# Substitutions in a minibinder against a LytTR family domain

The binder covers an exposed β-strand of the target and the helical surface beside it, a partly hydrophobic patch rimmed by charged side chains. The target is a LytTR family DNA-binding domain-containing protein from Peptostreptococcaceae. All structures and binding outcomes here are computed predictions, and none comes from an assay.

Target sequence: MKIELNIDQNIKEETIAISVKQTSTKVNKIIQIATNLEIPDLKLYGKHDNKIYPLQLTSVLRFYSADKKVFAQIDNIEMLIDYRLYELEESLSENFIRISNTEIINFDYVENLEIDKGGLIKIIFKNKTETYSSRRYLKKIKERLGL

Starting binder sequence: GKIFIIISVETTNKKIFKKYAAAALDLMELLAKKNKDAIYTLHFPKVREDGKITYRAKLTAEDKEEQ

Folding the sequences together gives this model.
Amino acid sequence: MKIELNIDQNIKEETIAISVKQTSTKVNKIIQIATNLEIPDLKLYGKHDNKIYPLQLTSVLRFYSADKKVFAQIDNIEMLIDYRLYELEESLSENFIRISNTEIINFDYVENLEIDKGGLIKIIFKNKTETYSSRRYLKKIKERLGL
Amino acid sequence: GKIFIIISVETTNKKIFKKYAAAALDLMELLAKKNKDAIYTLHFPKVREDGKITYRAKLTAEDKEEQ
């Protein structure tokens, strides 16, 4: 298999091109490695009991602001983080949805949603934590889910 | 109150599931506007069988009990 590297400051779109007569296990492994090299920019650390922990985004069920601080919740533990909600909203994957001025949820942890005659959207997480979103955020939630 | 299943949809594709969830949320909003005496719940049960994950969006209605 011939390997070529082209370095050109004028390219418009970076690509990996694999030219073969047929697919194979070797080709599939190369594709897998290339797709797994996608590196998220966000490095997340949380503070709890004066200790700092690296956090995995896949373990976070929500981010919320309270008392001018931003917290990440993992299971039943709430950790202080050094990001603002708007920075998180811009950087986080499609699983994270802004539901109010003060909260972003991870949809992978949502067990159910409920609407009653009051018009509030009640959100129940798999760990039974409950939170609320106003009707004015419903359009944003639907657009985020539909991506 | 009695519980009624309005719609239940499923897929093994997580992107399609999110589209199902968005559509079910649209329907839930419309129904809640029309029937203010009911509680609408959108459930997201996840079923694992034979190494596959099936994502389900199930919309239910429960009529509020009148006195």

The 67-residue binder lays its first helix against target Phe107, Ile115, Leu138 and Lys142. Its second strand and the following loop form backbone hydrogen bonds with target Glu111, Leu113 and Ile115. Every residue cited above position 67 belongs to the target, and all others to the binder. Each trial is compared with the parent, the best design up to that point.

## Trial 1. Asp26Pro/Leu42Arg

For the binder carrying Asp26Pro/Leu42Arg, association with the target is predicted to be strongly disfavored relative to the parent. Asp26, in the first helix, forms a salt bridge with target Lys142, and the backbone of Leu42 pairs with target Leu113. The variant cannot be placed reliably. Proline may distort the helix and arginine may bring charge into a nonpolar seam, but their effects are not separated.

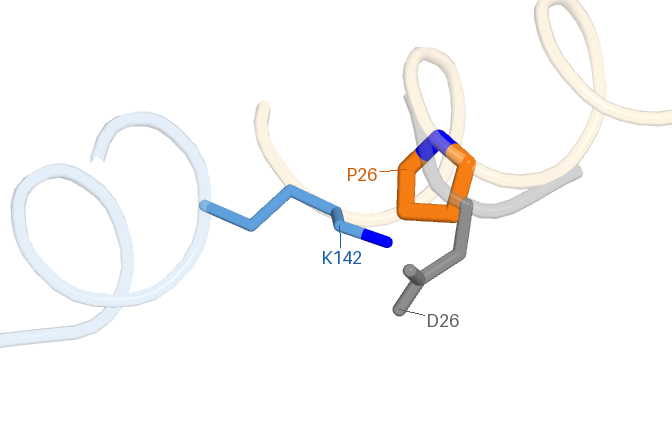
Asp26Pro near target Lys142, laid onto the parent's pose, with the old side chain gray, the new one orange and target residues blue. The close-ups each come from a single predicted structure, whose polar contacts are dashed; the discussion ignores those that don't recur across predictions.

## Trial 2. Met28Ile/Lys36Gly

The binder is changed by Met28Ile/Lys36Gly, with no net effect on predicted binding. Isoleucine rests against target Ile115 as methionine does, consistent with either hydrophobic side chain suiting this helix position. Loop residue 36 only grazes target Lys117 before and after. Binder Asp37 gains a salt bridge to Lys117, while Ala32 loses contact with Ile115. The parent is kept.

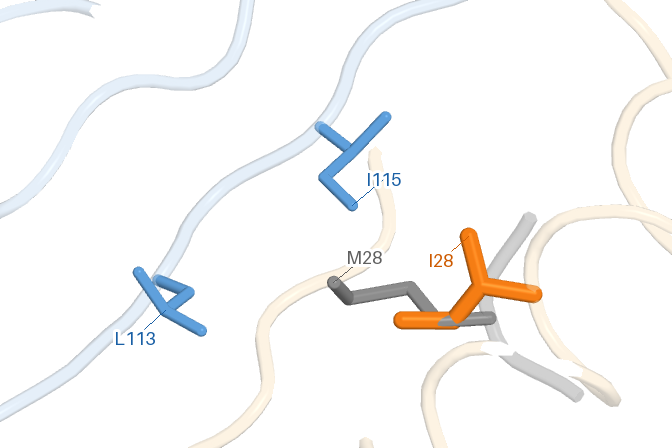
Met28Ile beside target Leu113 and Ile115.

## Trial 3. Lys18Ala/Ala38Gly

The Lys18Ala/Ala38Gly variant shows reduced binding in the prediction. In the parent, helix residue Lys18 hydrogen-bonds to target Asn95, and strand residue Ala38 lightly touches Ile115 and Asp116. The variant's position on the target is uncertain. Alanine cannot supply the lysine's hydrogen bond and glycine may loosen the strand, so either could contribute.

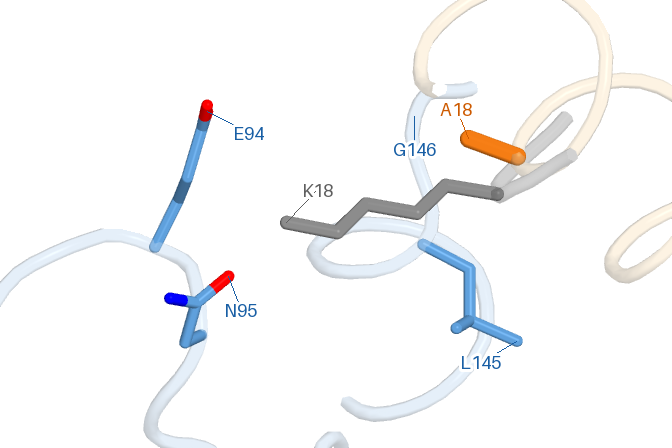
Lys18Ala with target Glu94, Asn95, Leu145 and Gly146.

## Trial 4. Met28Ile/Leu42Ile

When Met28Ile/Leu42Ile is modeled, the complex is destabilized. No dependable binding geometry emerges, so the contact of residue 28 with target Ile115 and the pairing of residue 42 with Leu113 cannot be assessed. Because Met28Ile is tolerated in trial 2, suspicion falls on Leu42Ile, although it is not tried alone. A side chain that branches close to the backbone may fit poorly here.

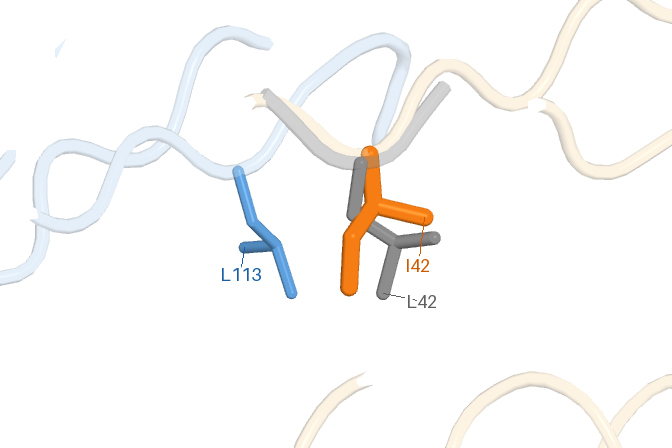
Leu42Ile next to target Leu113.

## Trial 5. Glu29Lys/Lys36Leu

If Glu29Lys/Lys36Leu is tested, it is expected to come out far behind the parent. Helix residue Glu29 lies against target Leu138 and forms a salt bridge with Lys142, whereas Lys36 has little contact. The variant finds no well-defined placement. Reversing the charge beside a target lysine is a plausible cause, though the leucine in the loop may also matter.

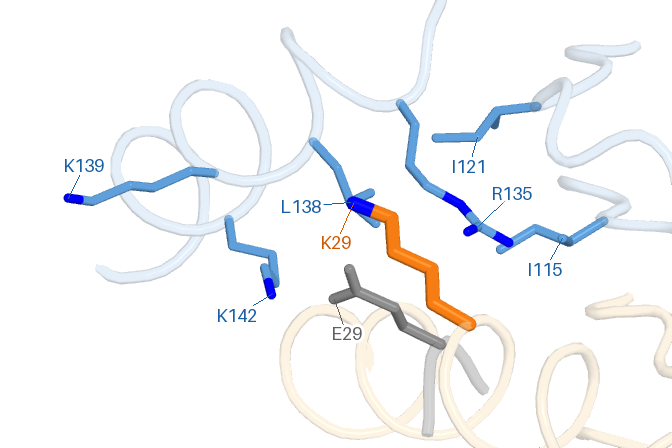
Glu29Lys laid onto the parent's pose, with target residues including Arg135, Leu138, Lys139 and Lys142.

## Trial 6. Lys36Leu/Leu42Glu

Against the parent, Lys36Leu/Leu42Glu is predicted to give a much poorer binder, again without a trustworthy model of the complex. Glutamate puts a charge where Leu42 pairs with the hydrophobic target residue Leu113. Arginine, isoleucine and glutamate at position 42 all appear in losing variants, which suggests a need for leucine's shape as well as its nonpolar character. Lys36Leu, shared with trial 5, remains an alternative explanation.

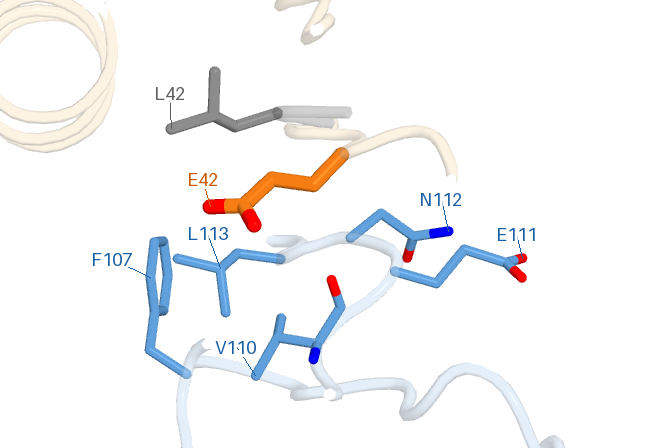
Leu42Glu laid onto the parent's pose, with target Phe107 and Val110 through Leu113.

## Trial 7. His43Pro

With His43Pro, association is predicted to be strongly disfavored relative to the parent. His43 only brushes target Glu111 and Asn112, yet the variant has no reliable docked position. The residue sits between Leu42 and Phe44, both of which hydrogen-bond to the target backbone. Proline lacks an amide hydrogen and restricts backbone angles, so it probably disrupts the strand that presents them.

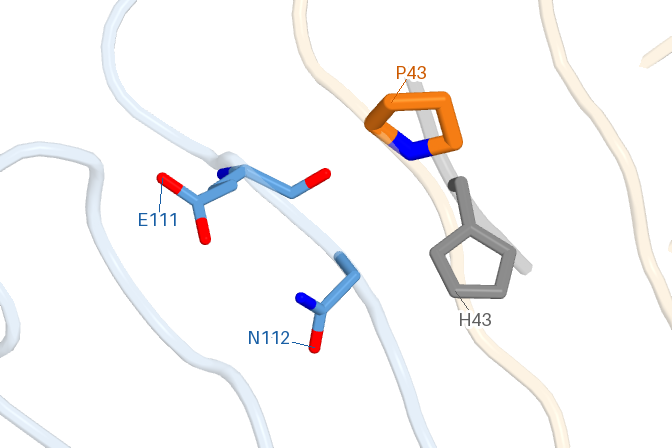
His43Pro laid onto the parent's pose, beside target Glu111 and Asn112.

## Trial 8. Lys18Arg

The binder is changed by Lys18Arg, and the predicted result is enhanced binding. Lysine hydrogen-bonds to target Asn95. Arginine instead bonds to the backbone of Glu94, Arg144 and Leu145 and lies against Glu94 and Leu145, while binder Lys14 takes over the bond to Asn95. The longer side chain and its broad guanidinium group probably let it engage backbone carbonyls on separate target segments at once. This variant becomes the parent.

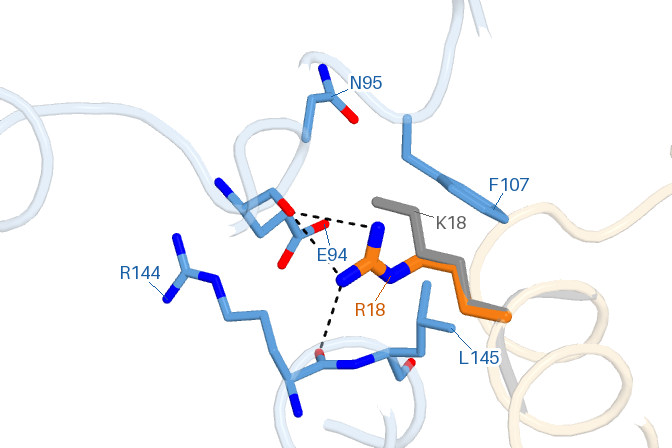
Lys18Arg among target Glu94, Asn95, Phe107, Arg144 and Leu145.

## Trial 9. Lys36Pro/Phe44Leu

The Lys36Pro/Phe44Leu variant shows improved binding in the model. Loop residue Phe44 contacts target Phe107, Val110 and Leu113. Leucine retains Phe107 and the backbone bond to Glu111 but gives up the other contacts, and binder Leu42 loses its side-chain packing with Leu113. Residue 36 remains marginal to target Lys117.

The contacts do not explain the gain. Proline may stiffen its loop, or leucine may fit with less strain. Both substitutions are carried forward.

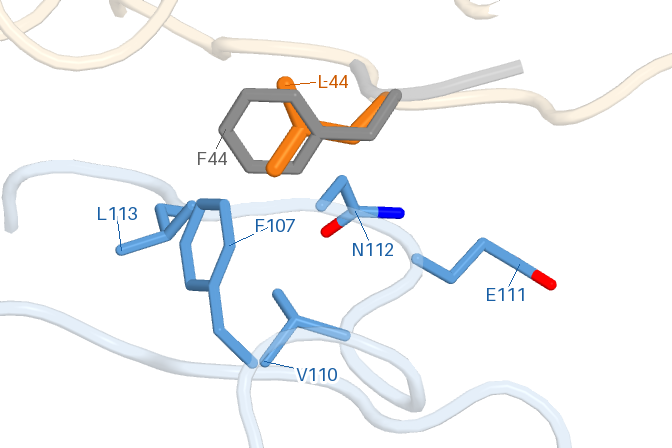
Phe44Leu with target Phe107 and Val110 through Leu113.

## Trial 10. Leu44Ala

When Leu44Ala is modeled, the complex is greatly destabilized. Alanine keeps the backbone bond to target Glu111 but no longer reaches Phe107, and binder Ala22 loses contact with Leu145. New contacts from binder His43 to Asn112 and from Lys46 to Asp108 do not compensate. Position 44 appears to need enough hydrophobic bulk to meet Phe107, which phenylalanine and leucine both provide.

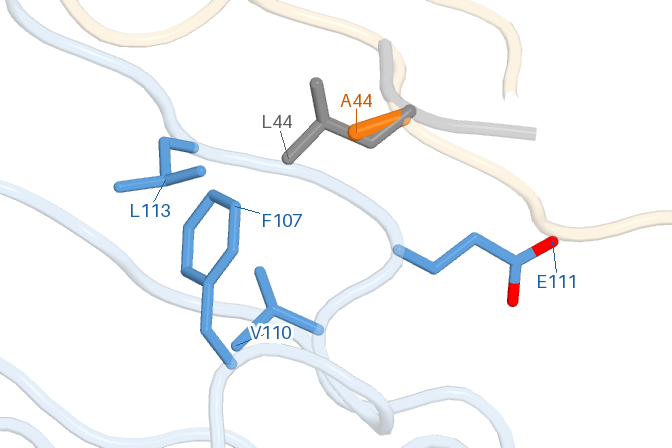
Leu44Ala with target Phe107, Val110, Glu111 and Leu113.

## Trial 11. Ile39Val

Ile39Val is expected to come out level with the parent. Both side chains lie against target Glu114, and both are β-branched and well suited to a strand. The extra carbon of isoleucine seems to add little, and the parent stays unchanged.

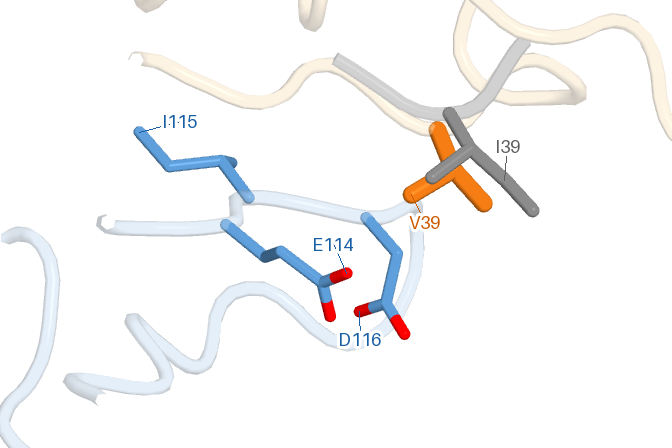
Ile39Val beside target Glu114, Ile115 and Asp116.

## Trial 12. Glu29Asp/Lys46His

Against the parent, Glu29Asp/Lys46His is predicted to give a better binder. The shorter acid at position 29 stays against target Leu138 but moves its salt bridge from Lys142 to Arg135, while binder Asp26 still pairs with Lys142. In the loop, histidine replaces a lysine that sits close to the like-charged target Lys126, and makes only slight contact there.

Binder Leu44 also gains contact with Val110, and Lys33 comes against Arg135 despite their shared charge. Better-distributed salt bridges and reduced repulsion at Lys126 are both plausible causes, and neither is isolated. The pair enters the parent.

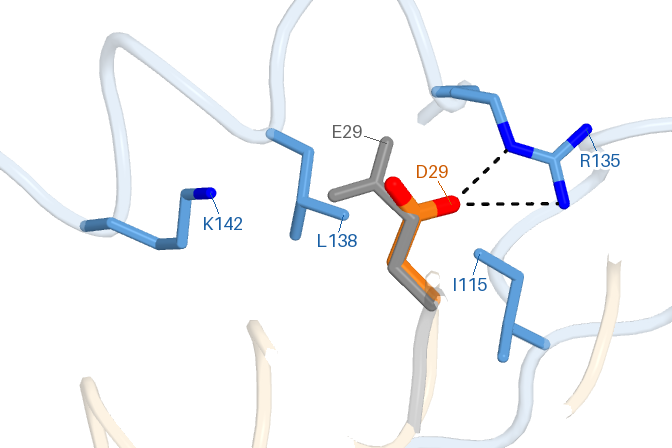
Glu29Asp with target Ile115, Arg135, Leu138 and Lys142.

## Trial 13. Ile39Val/Thr41Ser

For the binder carrying Ile39Val/Thr41Ser, predicted association is on par with the parent. Residue 39 loses steady contact with target Glu114, and serine only skims Asn112, against which threonine rests. Binder His43 gains a hydrogen bond to Asn112. These strand side chains appear to matter little, or the new bond offsets their loss. Neither substitution is adopted.

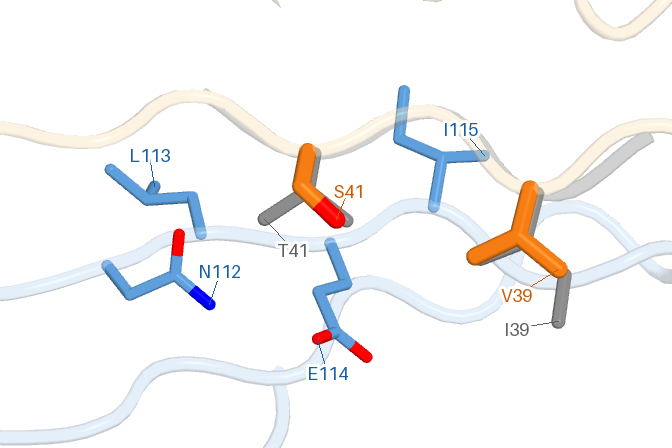
Ile39Val and Thr41Ser along target Asn112 through Ile115.

## Trial 14. Lys14Asn/Asp26Trp

The binder is changed by Lys14Asn/Asp26Trp, and predicted binding is impaired. Lys14 forms a salt bridge with target Asp108 and a hydrogen bond with Asn95, while the shorter, neutral asparagine holds neither. Tryptophan gives up the salt bridge to Lys142 and hardly meets that residue. Binder Leu25 also loses contact with Leu138. The helix probably suffers from these losses together, but their shares are unknown.

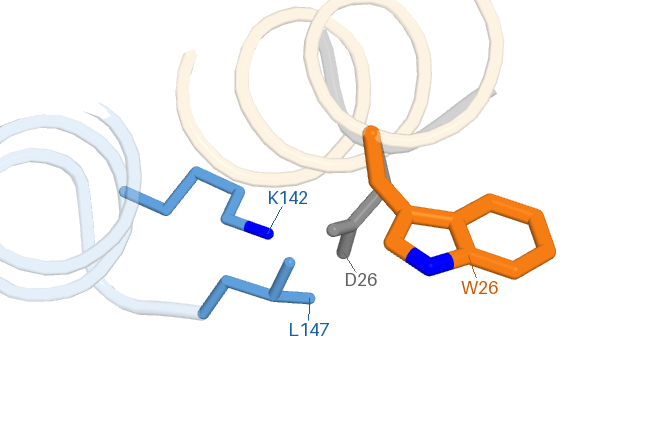
Asp26Trp near target Lys142 and Leu147.

## Trial 15. Lys33Glu/Tyr40Gln

The Lys33Glu/Tyr40Gln variant shows reduced binding in the prediction. Glutamate removes the like-charge pairing with target Arg135, but it forms no salt bridge and loses the lysine's close packing. Gln40 keeps the backbone bond to Ile115 and adds side-chain contact. Binder Asp29 and Ala32 gain contacts with Arg135, and Leu42 with Leu113, while Leu44 loses Val110. These mixed changes do not clearly explain the decline, and an apparently helpful charge reversal is not enough to improve this variant.

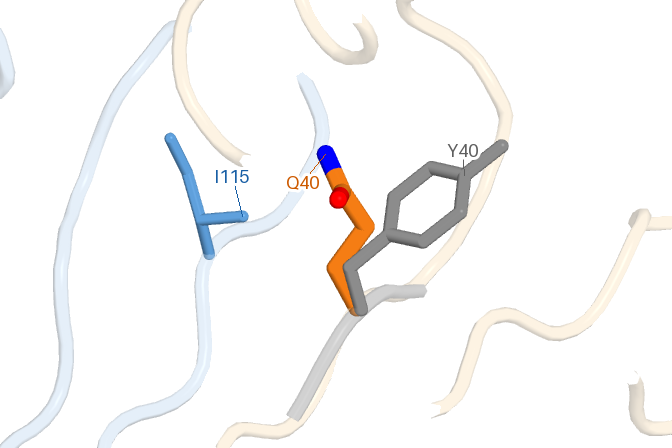
Tyr40Gln beside target Ile115.

## Trial 16. Asp26Ser/Tyr40Met

When Asp26Ser/Tyr40Met is modeled, the stability of the complex is essentially unaffected. Serine replaces the salt bridge to target Lys142 with a hydrogen bond, and methionine preserves the backbone bond to Ile115. A small polar partner for Lys142 may therefore suffice, and position 40 does not seem to require an aromatic ring. The parent is retained.

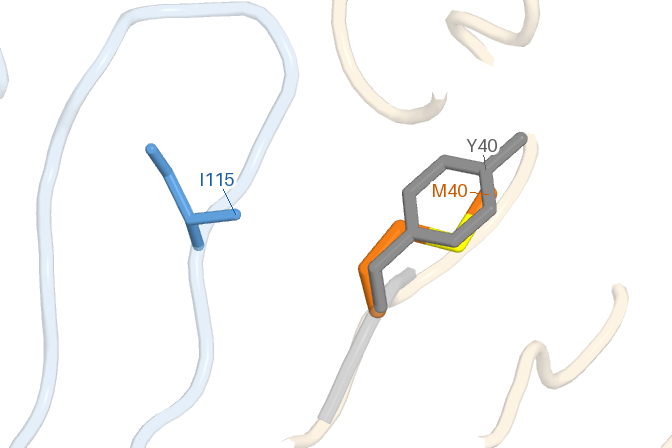
Tyr40Met beside target Ile115.

## Trial 17. Met28Phe/Pro36Glu

If Met28Phe/Pro36Glu is tested, it is expected to fall far behind the parent. Phenylalanine extends the contact at position 28 from target Ile115 to Leu113 and Glu114. Pro36, which in this parent rests against Lys117, gives way to a glutamate that scarcely reaches it, and binder Ala22 loses Leu145. The ring may wedge the helix away from the target, or the loop may lose useful rigidity. The pair does not distinguish these possibilities.

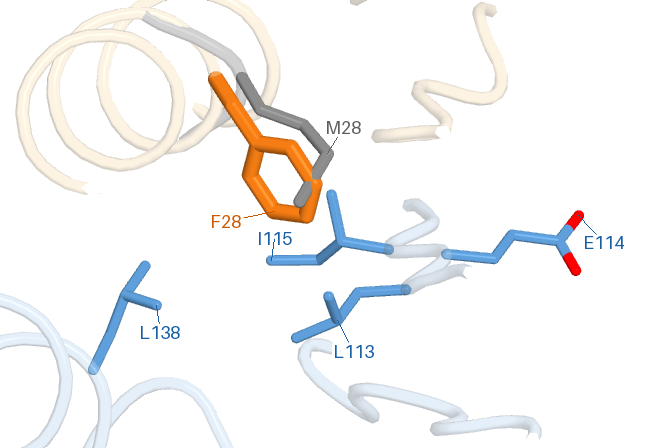
Met28Phe with target Leu113, Glu114, Ile115 and Leu138.

## Trial 18. Asp37Gly/Ile39Val

Against the parent, Asp37Gly/Ile39Val is predicted to leave binding unchanged. Loop residue 37 has no persistent target contact as either aspartate or glycine, and valine maintains the contact with target Glu114. This agrees with the earlier tolerance of Ile39Val, and the parent stands.

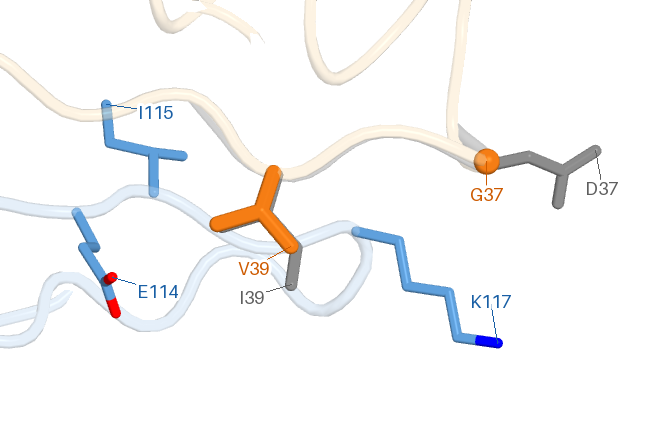
Asp37Gly and Ile39Val with target Glu114, Ile115 and Lys117.

## Final design

The best design is the trial 12 variant, which carries Lys18Arg, Glu29Asp, Lys36Pro, Phe44Leu and Lys46His. It is predicted to bind far better than the starting design, and its interface is modeled with confidence.

Final binder sequence: GKIFIIISVETTNKKIFRKYAAAALDLMDLLAKKNPDAIYTLHLPHVREDGKITYRAKLTAEDKEEQ

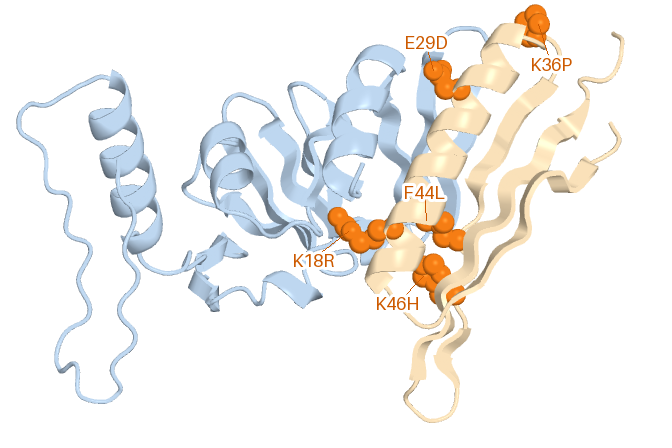
The final complex, with the target pale blue, the binder pale orange and side chains that differ from the start as orange spheres.

## What the target wants from a binder

The predictions favor an intact strand edge, with binder residues 40, 42 and 44 bonded to the backbone of target Ile115, Leu113 and Glu111. Leucine is preferred at 42, although its replacements are only tried in pairs. Position 44 needs a substantial hydrophobic side chain against target Phe107, which binder Phe17 and Ala21 also cover. Ala22, Leu25 and Met28 extend the nonpolar contact to target Leu145, Leu138 and Ile115.

Around this core, the clearest predicted gain is arginine at 18, reaching the target backbone at Glu94 and Arg144. The favored design also has lysine at 14 for target Asp108 and Asn95, aspartate at 29 for Arg135, and a small polar or acidic residue at 26 for Lys142. Pro36 and His46 accompany improvements without being isolated, while positions 37, 39 and 41 tolerate the smaller residues tried.

The predictions argue most directly against proline at 43 and alanine at 44. On the weaker evidence of paired substitutions, they also disfavor charged or β-branched residues at 42, lysine at 29, proline or tryptophan at 26, phenylalanine at 28, and leucine or glutamate at 36.